Side-chain changes in a minibinder against a MoaD/ThiS family protein

The target is a MoaD/ThiS family protein from a Candidatus Bathyarchaeota archaeon, and the sequence may be just one domain of it.

Target sequence: MIMRVLFKFYGNLMNYFGEKASIEVEEGVTVQEALMKLKLVDGTPAYASIFVNTHLQMFIVFVSGKHADLNTRLKGENVEVTVLPPIMGG

Starting design, an 80-residue minibinder: SREEIRREILRRYGNALVNIYRVLREFGYDPRRYFYRNFDFYLERRQREEGPMSEEEIREAYRRQEEFLEVLEEMAEEAQ

Modelled complex:
């Protein structure tokens, strides 16, 4: 079953994705698997450049307003995933 | 000074940190926990790349982080 994931980005992640990105995924994928489908605004794959080279545990993730982690499985027809990056330099 | 910290936040981040602070509050996540967790990672990396910091240098760094957060909290309250 296909579901829609709306990502909301904050901080420097907005420079790469803008404020929001919407993708379609199969229900039951993890947050990490959904993030792997993202591309930068220039079309390059984002995961290896941004998420792998930045320690993933430094990111804070909320699924529909609840604190979650990268292994959380996504359910429903529409879900909102908020991603907060580590703060560079402080 | 607090004025210098406010100007640096705006110069370097614009509204980005205020917006992060506010969304954390909206979702019931303690913003100070987020910023100190990130600060801990920053200091660990800085010491790995530039060499160990003395205990006094670390203490001063945390003192500056606390001042920074106090200013950020004021800015987030003003934006309401």
């Amino acid at each position: 079953m296909i579901m829609r994931v709306l990502f909301k980005f904050y901080g420097n992640l907005m420079n790469y994705f803008g404020e929001k990105a919407s993708i379609e995924v199969e229900e039951g994928v993890t947050v990490q698997e959904a993030l792997m489908k993202l591309k930068l605004v220039d079309g390059t794959p984002a995961y290896a450049s941004i998420f792998v080279n930045t320690h993933l545990q430094m990111f804070i993730v909320f699924v529909s307003g609840k604190h979650a982690d990268l292994n959380t499985r996504l359910k429903g027809e529409n879900v909102e995933v908020t991603v907060l990056p580590p703060i560079m330099g402080g | 000074s607090r004025e210098e910290i406010r100007r640096e936040i705006l110069r370097r981040y614009g509204n980005a940190l205020v917006n992060i602070y506010r969304v954390l509050r909206e979702f019931g996540y303690d913003p100070r926990r987020y910023f100190y967790r990130n600060f801990d990672f920053y200091l660990e990396r800085r010491q790995r790349e530039e060499g160990p910091m003395s205990e006094e240098e670390i203490r001063e760094a945390y003192r500056r982080q606390e001042e920074f957060l106090e200013v950020l909290e004021e800015m987030a309250e003003e934006a309401q």

Every structure and every gain or loss in binding described here comes from computation, with no experimental confirmation.

The binder sits mainly on two helices. Helix 2 lies against target Y10, F62 and L84, among others, and the loop after it reaches target F62 and H67. Helix 3 meets target Q57, M58, I60 and the C-terminal tail, which runs from P85 to G90. All mutations are in the binder. Each mutant is made from and compared with the reference, the best design so far, beginning with this one.

1. Problem: In helix 3, Y34 touches target I60 and I87 and hydrogen-bonds to the P85 backbone, while R37 bonds to the target Q57 backbone. What do Y34F and R37M do? Solution: They are predicted to be very harmful. The mutant cannot be placed reliably on the target. Losing both hydrogen-bonding groups is a plausible cause, though their shares cannot be separated.

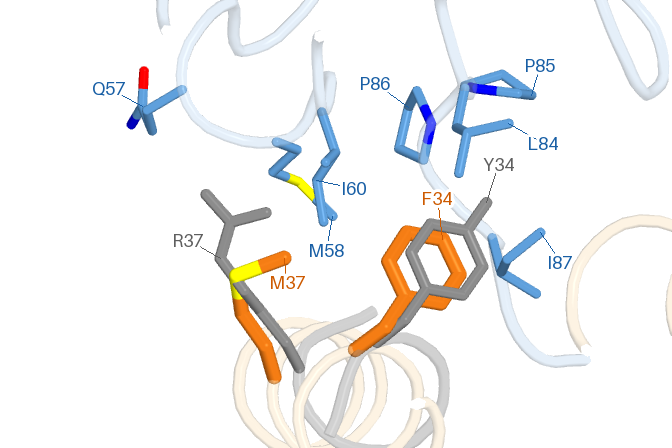
Y34F and R37M near target Q57, I60, P85 and I87, with old side chains gray, new ones orange and target residues blue. The close-ups each come from a single predicted structure, whose polar contacts are dashed; the description keeps to bonds found in a majority of the models.

2. Problem: A16 in helix 2 only grazes target G11, and F39 in helix 3 has no lasting target contact. How does A16Q with F39V compare? Solution: The mutant is far superior by the score and becomes the reference. Q16 reaches target G11 and M14, while V39 stays clear. The binder shifts, bringing its Y13 and L17 against target M88. Glutamine's reach probably helps, but the smaller side chain at 39 may matter too.

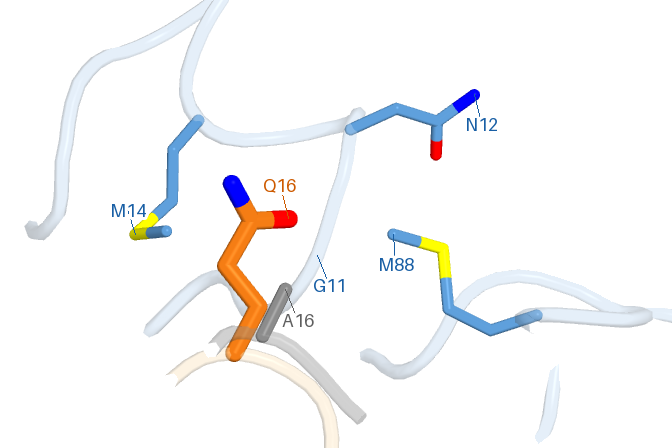
A16Q with target G11, N12, M14 and M88.

3. Problem: L17 in helix 2 rests against target M88 and G89, whereas R45 in helix 3 has no regular partner on the target. What follows from L17A and R45Q? Solution: The pair is expected to enhance affinity and is carried forward. A17 just brushes target I87, and Q45 remains uninvolved. The binder moves again, its Y13 and Q16 now hydrogen-bonding to the backbones of target M88 and G11, respectively. Trimming leucine may give the tail room to settle.

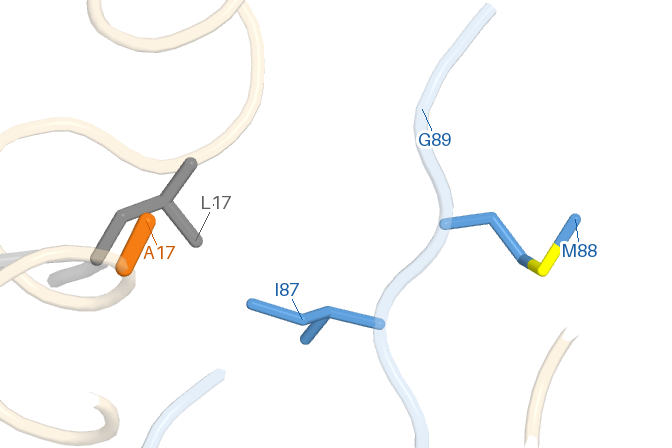
L17A with target I87, M88 and G89.

4. Problem: N19 in helix 2 touches target Y10, and F41 in helix 3 touches target M58. What is the effect of N19E and F41Y? Solution: They are predicted to be harmless but no help, so the reference stays. E19 keeps its contact, and Y41 adds target Q57. Neither forms a new hydrogen bond, which may explain the tie.

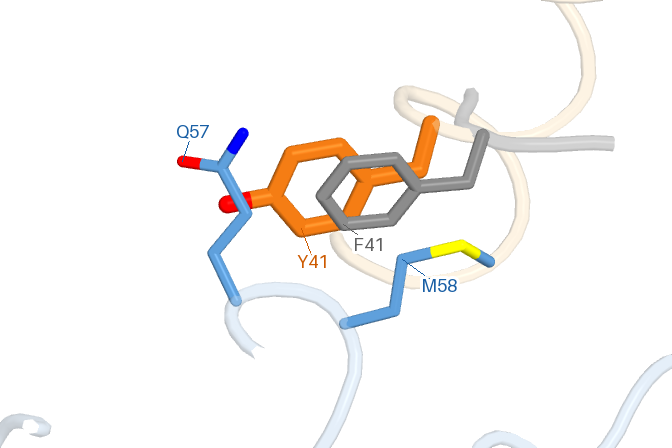
F41Y with target Q57 and M58.

5. Problem: N38 in helix 3 touches target P86 and bonds to the I87 backbone; Q65 in helix 4 bonds to the target G89 backbone. How do N38Q and Q65F fare? Solution: This mutant is predicted to bind more weakly. Q38 adds contacts, including a bond to the target M88 backbone, and F65 leans on that methionine. However, F65 cannot make glutamine's hydrogen bond, and binder Y13 loses its own. Those losses may outweigh the gains.

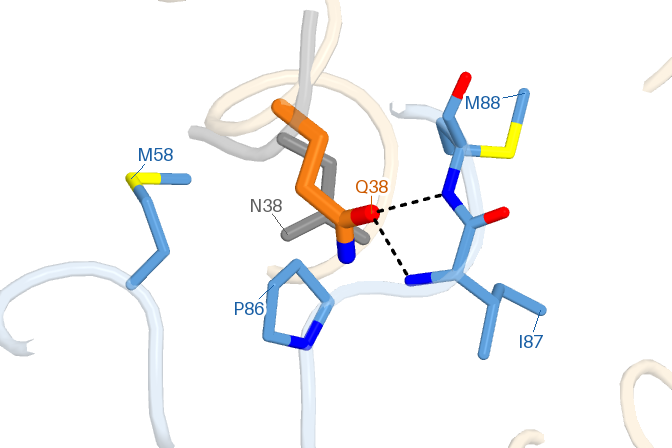
N38Q with target M58, P86, I87 and M88.

6. Problem: R12 in helix 1 bonds to the backbone of target M88 and G90, and loop residue Y29 lies against target I60, F62 and H67. What about R12K with Y29F? Solution: Predicted binding is essentially unchanged, and neither is kept. F29 retains all three contacts, suggesting that the hydroxyl matters little. K12 loses arginine's bonds at no evident net cost.

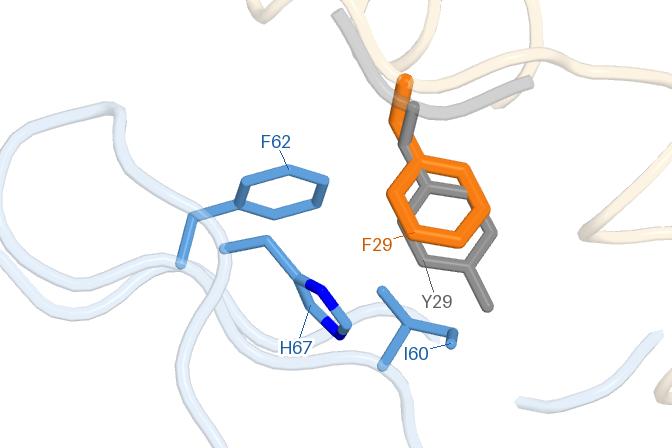
Y29F with target I60, F62 and H67.

7. Problem: F27 in helix 2 covers target F62, G65 and T82. In helix 3, V39 touches target M88 and F41 touches target M58. What do F27M, V39F and F41E do? Solution: They are expected to reduce affinity sharply. M27 misses target T82, F39 meets target G90 instead of M88, and E41 sets a charge beside the nonpolar target M58. Binder Y13 also switches backbone partners. Any of these could contribute.

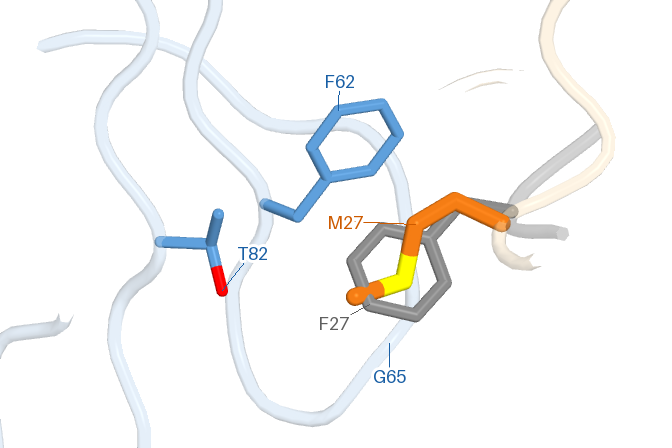
F27M with target F62, G65 and T82.

8. Problem: Y13 in helix 1 touches target I87 and bonds to the M88 backbone, while Q45 in helix 3 stays off the target. How does Y13L with Q45N compare? Solution: By the score, it is far inferior. L13 still touches target I87 but has no hydroxyl to bond with. Since N45 is also out of contact, the lost tyrosine is the likelier cause.

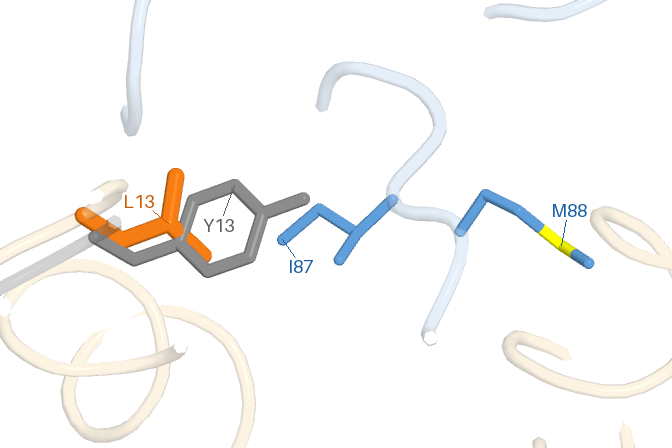
Y13L with target I87 and M88.

9. Problem: L24 in helix 2 sits against target F62 and L84, and V39 in helix 3 against target M88. What follows from L24N and V39F? Solution: Much weaker binding is predicted. N24 only skims target I60, F62 and L84, and F39 hardly meets the tail. A polar amide probably suits this hydrophobic patch poorly, though V39F, also present in mutant 7, may share the blame.

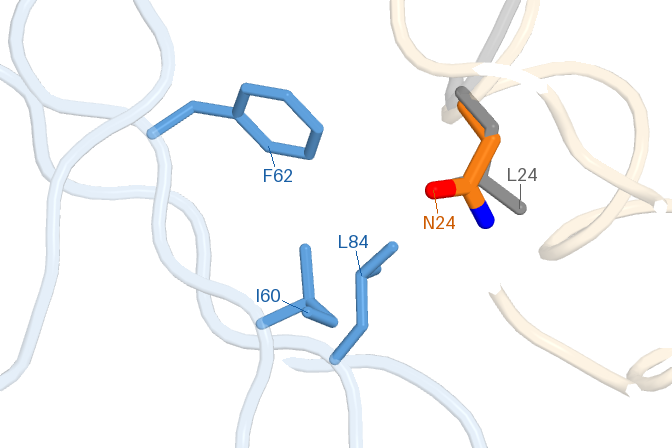
L24N with target I60, F62 and L84.

10. Problem: In helix 3, Y34 touches target I60 and I87 and bonds to the P85 and I87 backbone. N38 touches target P86 and also bonds to I87. How do Y34W and N38E fare? Solution: The pair is predicted to be severely harmful, and no dependable binding arrangement emerges. Tryptophan, like phenylalanine earlier, lacks the hydroxyl, and glutamate cannot donate a hydrogen bond as asparagine can. Either could loosen the hold on the tail.

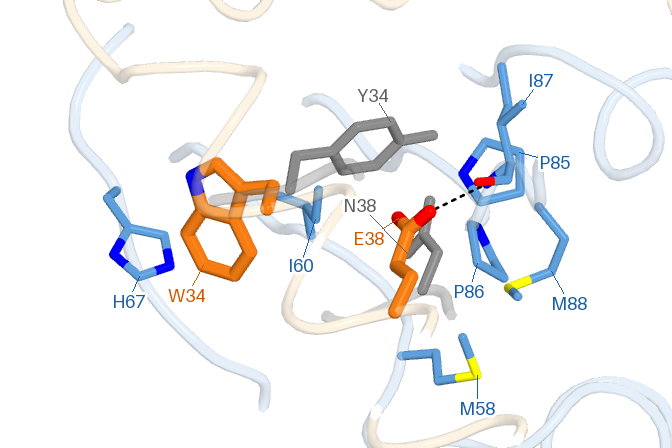
Y34W and N38E with target I60, P85, P86 and I87.

11. Problem: Q16 in helix 2 touches target G11 and M14 and bonds to the G11 backbone. In helix 3, R37 touches target M58 and I60 and bonds to the Q57 and M58 backbone, while F41 touches target M58. What do Q16E, R37M and F41L do? Solution: A large drop in affinity is expected. E16 and L41 preserve their contacts, but M37 keeps only target I60. Arginine's lost bonds are the leading suspect, consistent with mutant 1.

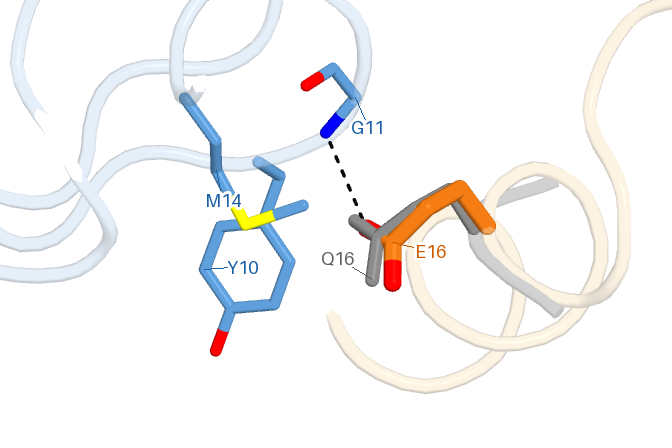
Q16E with target Y10, G11 and M14.

12. Problem: Loop residue Y29 touches target I60, F62 and H67. In helix 3, F35 touches target I87, and Q45 has no target partner. What is the effect of Y29M, F35Y and Q45F? Solution: The mutant is inferior by the score. All three positions keep their previous contacts or lack of them, so the contacts do not explain the decline.

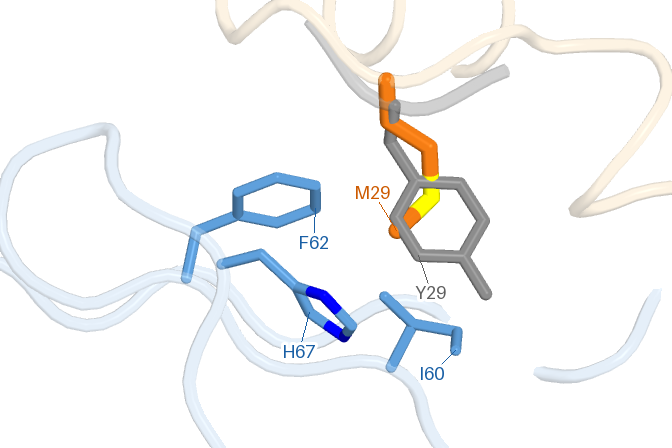
Y29M with target I60, F62 and H67.

13. Problem: Q16 in helix 2 bonds to the target G11 backbone and touches G11 and M14; Q65 in helix 4 bonds to the target G89 backbone. How does Q16S with Q65H compare? Solution: It is predicted to bind more weakly. Both hydrogen bonds survive, and H65 adds contact with target M88. S16, however, no longer nestles against target G11 and M14, suggesting that length matters here.

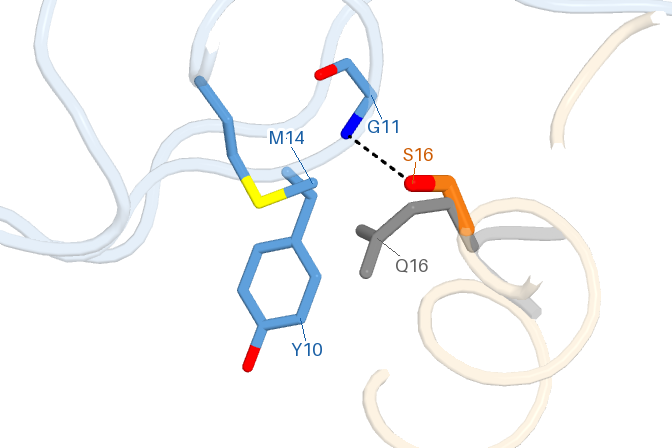
Q16S with target Y10, G11 and M14.

14. Problem: R12 in helix 1 bonds to the backbone of target M88 and G90, and Q16 in helix 2 engages target G11 and M14. What about R12L with Q16I? Solution: These mutations are expected to reduce affinity greatly. L12 leaves the target, and I16 touches target G11 without a hydrogen bond. Lysine at 12 seemed tolerable without arginine's bonds, so the cost may lie at 16 or in making position 12 nonpolar.

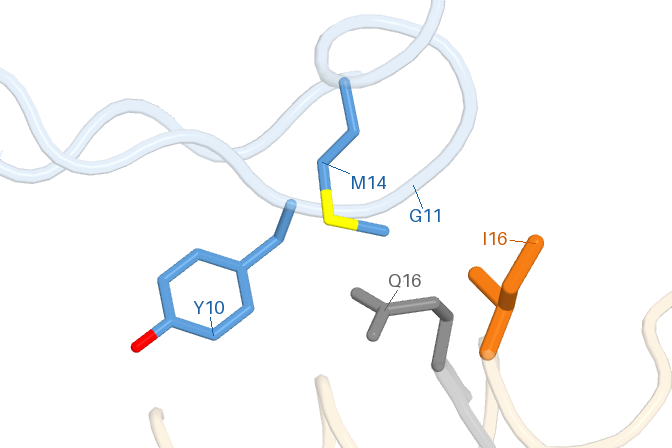
Q16I with target Y10, G11 and M14.

15. Problem: Loop residue D30 stays off the target, F41 in helix 3 touches target M58, and F68 in helix 4 touches target M88 and G89. What do D30P, F41Y and F68M do? Solution: The mutant is predicted to bind more tightly and becomes the reference. Y41 bonds to the target H55 backbone and touches M58 and P86. M68 keeps target M88, and P30 makes no contact. The new bond may help, but F41Y brought neither that bond nor a gain in mutant 4. Loop stiffening by proline or methionine's flexibility may therefore contribute.

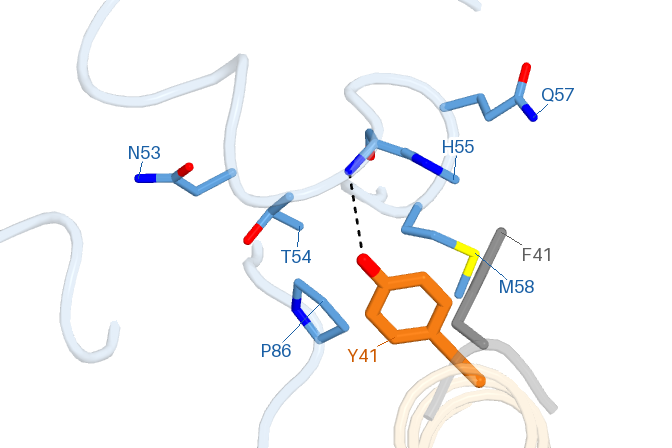
F41Y with target H55, Q57, M58 and P86.

16. Problem: R7 in helix 1 has no lasting target contact, and Q65 in helix 4 now bonds to the target M88 backbone. How do R7E and Q65H fare? Solution: The score is about level, so the reference stands. E7 stays clear, while H65 keeps the bond and also rests against target M88. Histidine appears able to stand in for glutamine.

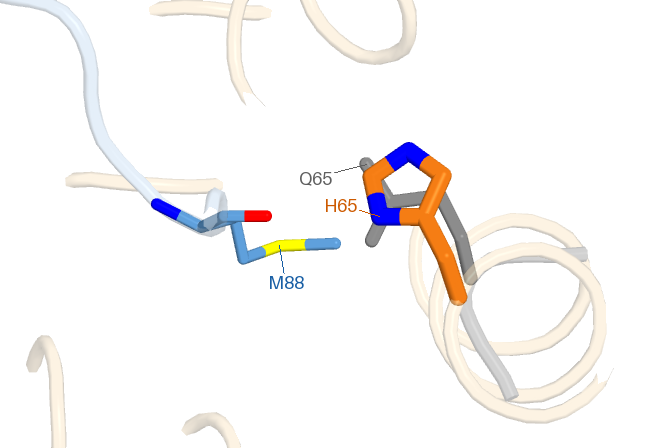
Q65H with target M88.

17. Problem: R33 and E49 in helix 3 lie off the interface, and Q65 in helix 4 bonds to the target M88 backbone. What follows from R33L, E49R and Q65H? Solution: They are predicted to be harmless, without benefit, and are not kept. L33 and R49 remain out of contact, and H65 again preserves the bond, which probably accounts for the similar result.

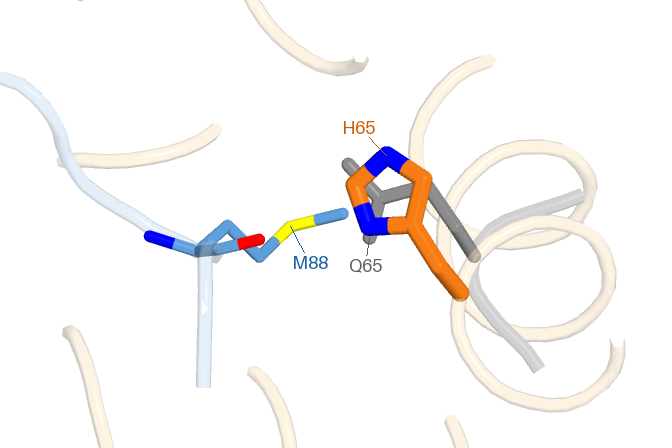
Q65H beside target M88.

The best design is mutant 15, which carries A16Q, L17A, D30P, F39V, F41Y, R45Q and F68M. It is far superior to the start by the score, and its interface is modelled with confidence.

Final design: SREEIRREILRRYGNQAVNIYRVLREFGYPPRRYFYRNVDYYLEQRQREEGPMSEEEIREAYRRQEEMLEVLEEMAEEAQ

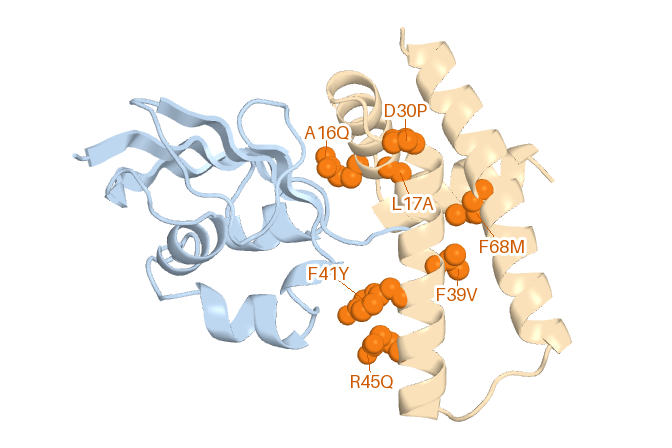
The final complex, with the target pale blue, the binder pale orange and side chains that differ from the start as orange spheres.

Because mutations came in groups, lessons about single positions are inferences. The predictions favor hydrophobic cover over target Y10, I60, F62 and L84, supplied by binder I20, V23, L24, F27 and an aromatic ring at 29. They also favor side chains that hydrogen-bond to the target's backbone. Binder Y13, Y34 and N38 hold the tail this way, joined by R12 and glutamine or histidine at 65. Binder Q16 bonds to target G11, R37 to target Q57 and M58, and Y41 to target H55.

Around the tail, the favored design has small residues at binder positions 17 and 39, with F35, M68, L69 and L72 against target M88. The predictions argue against replacing binder Y13, Y34 or R37 with nonpolar side chains, making position 24 polar, putting phenylalanine at 39, or exchanging Q16 for a short or nonpolar residue.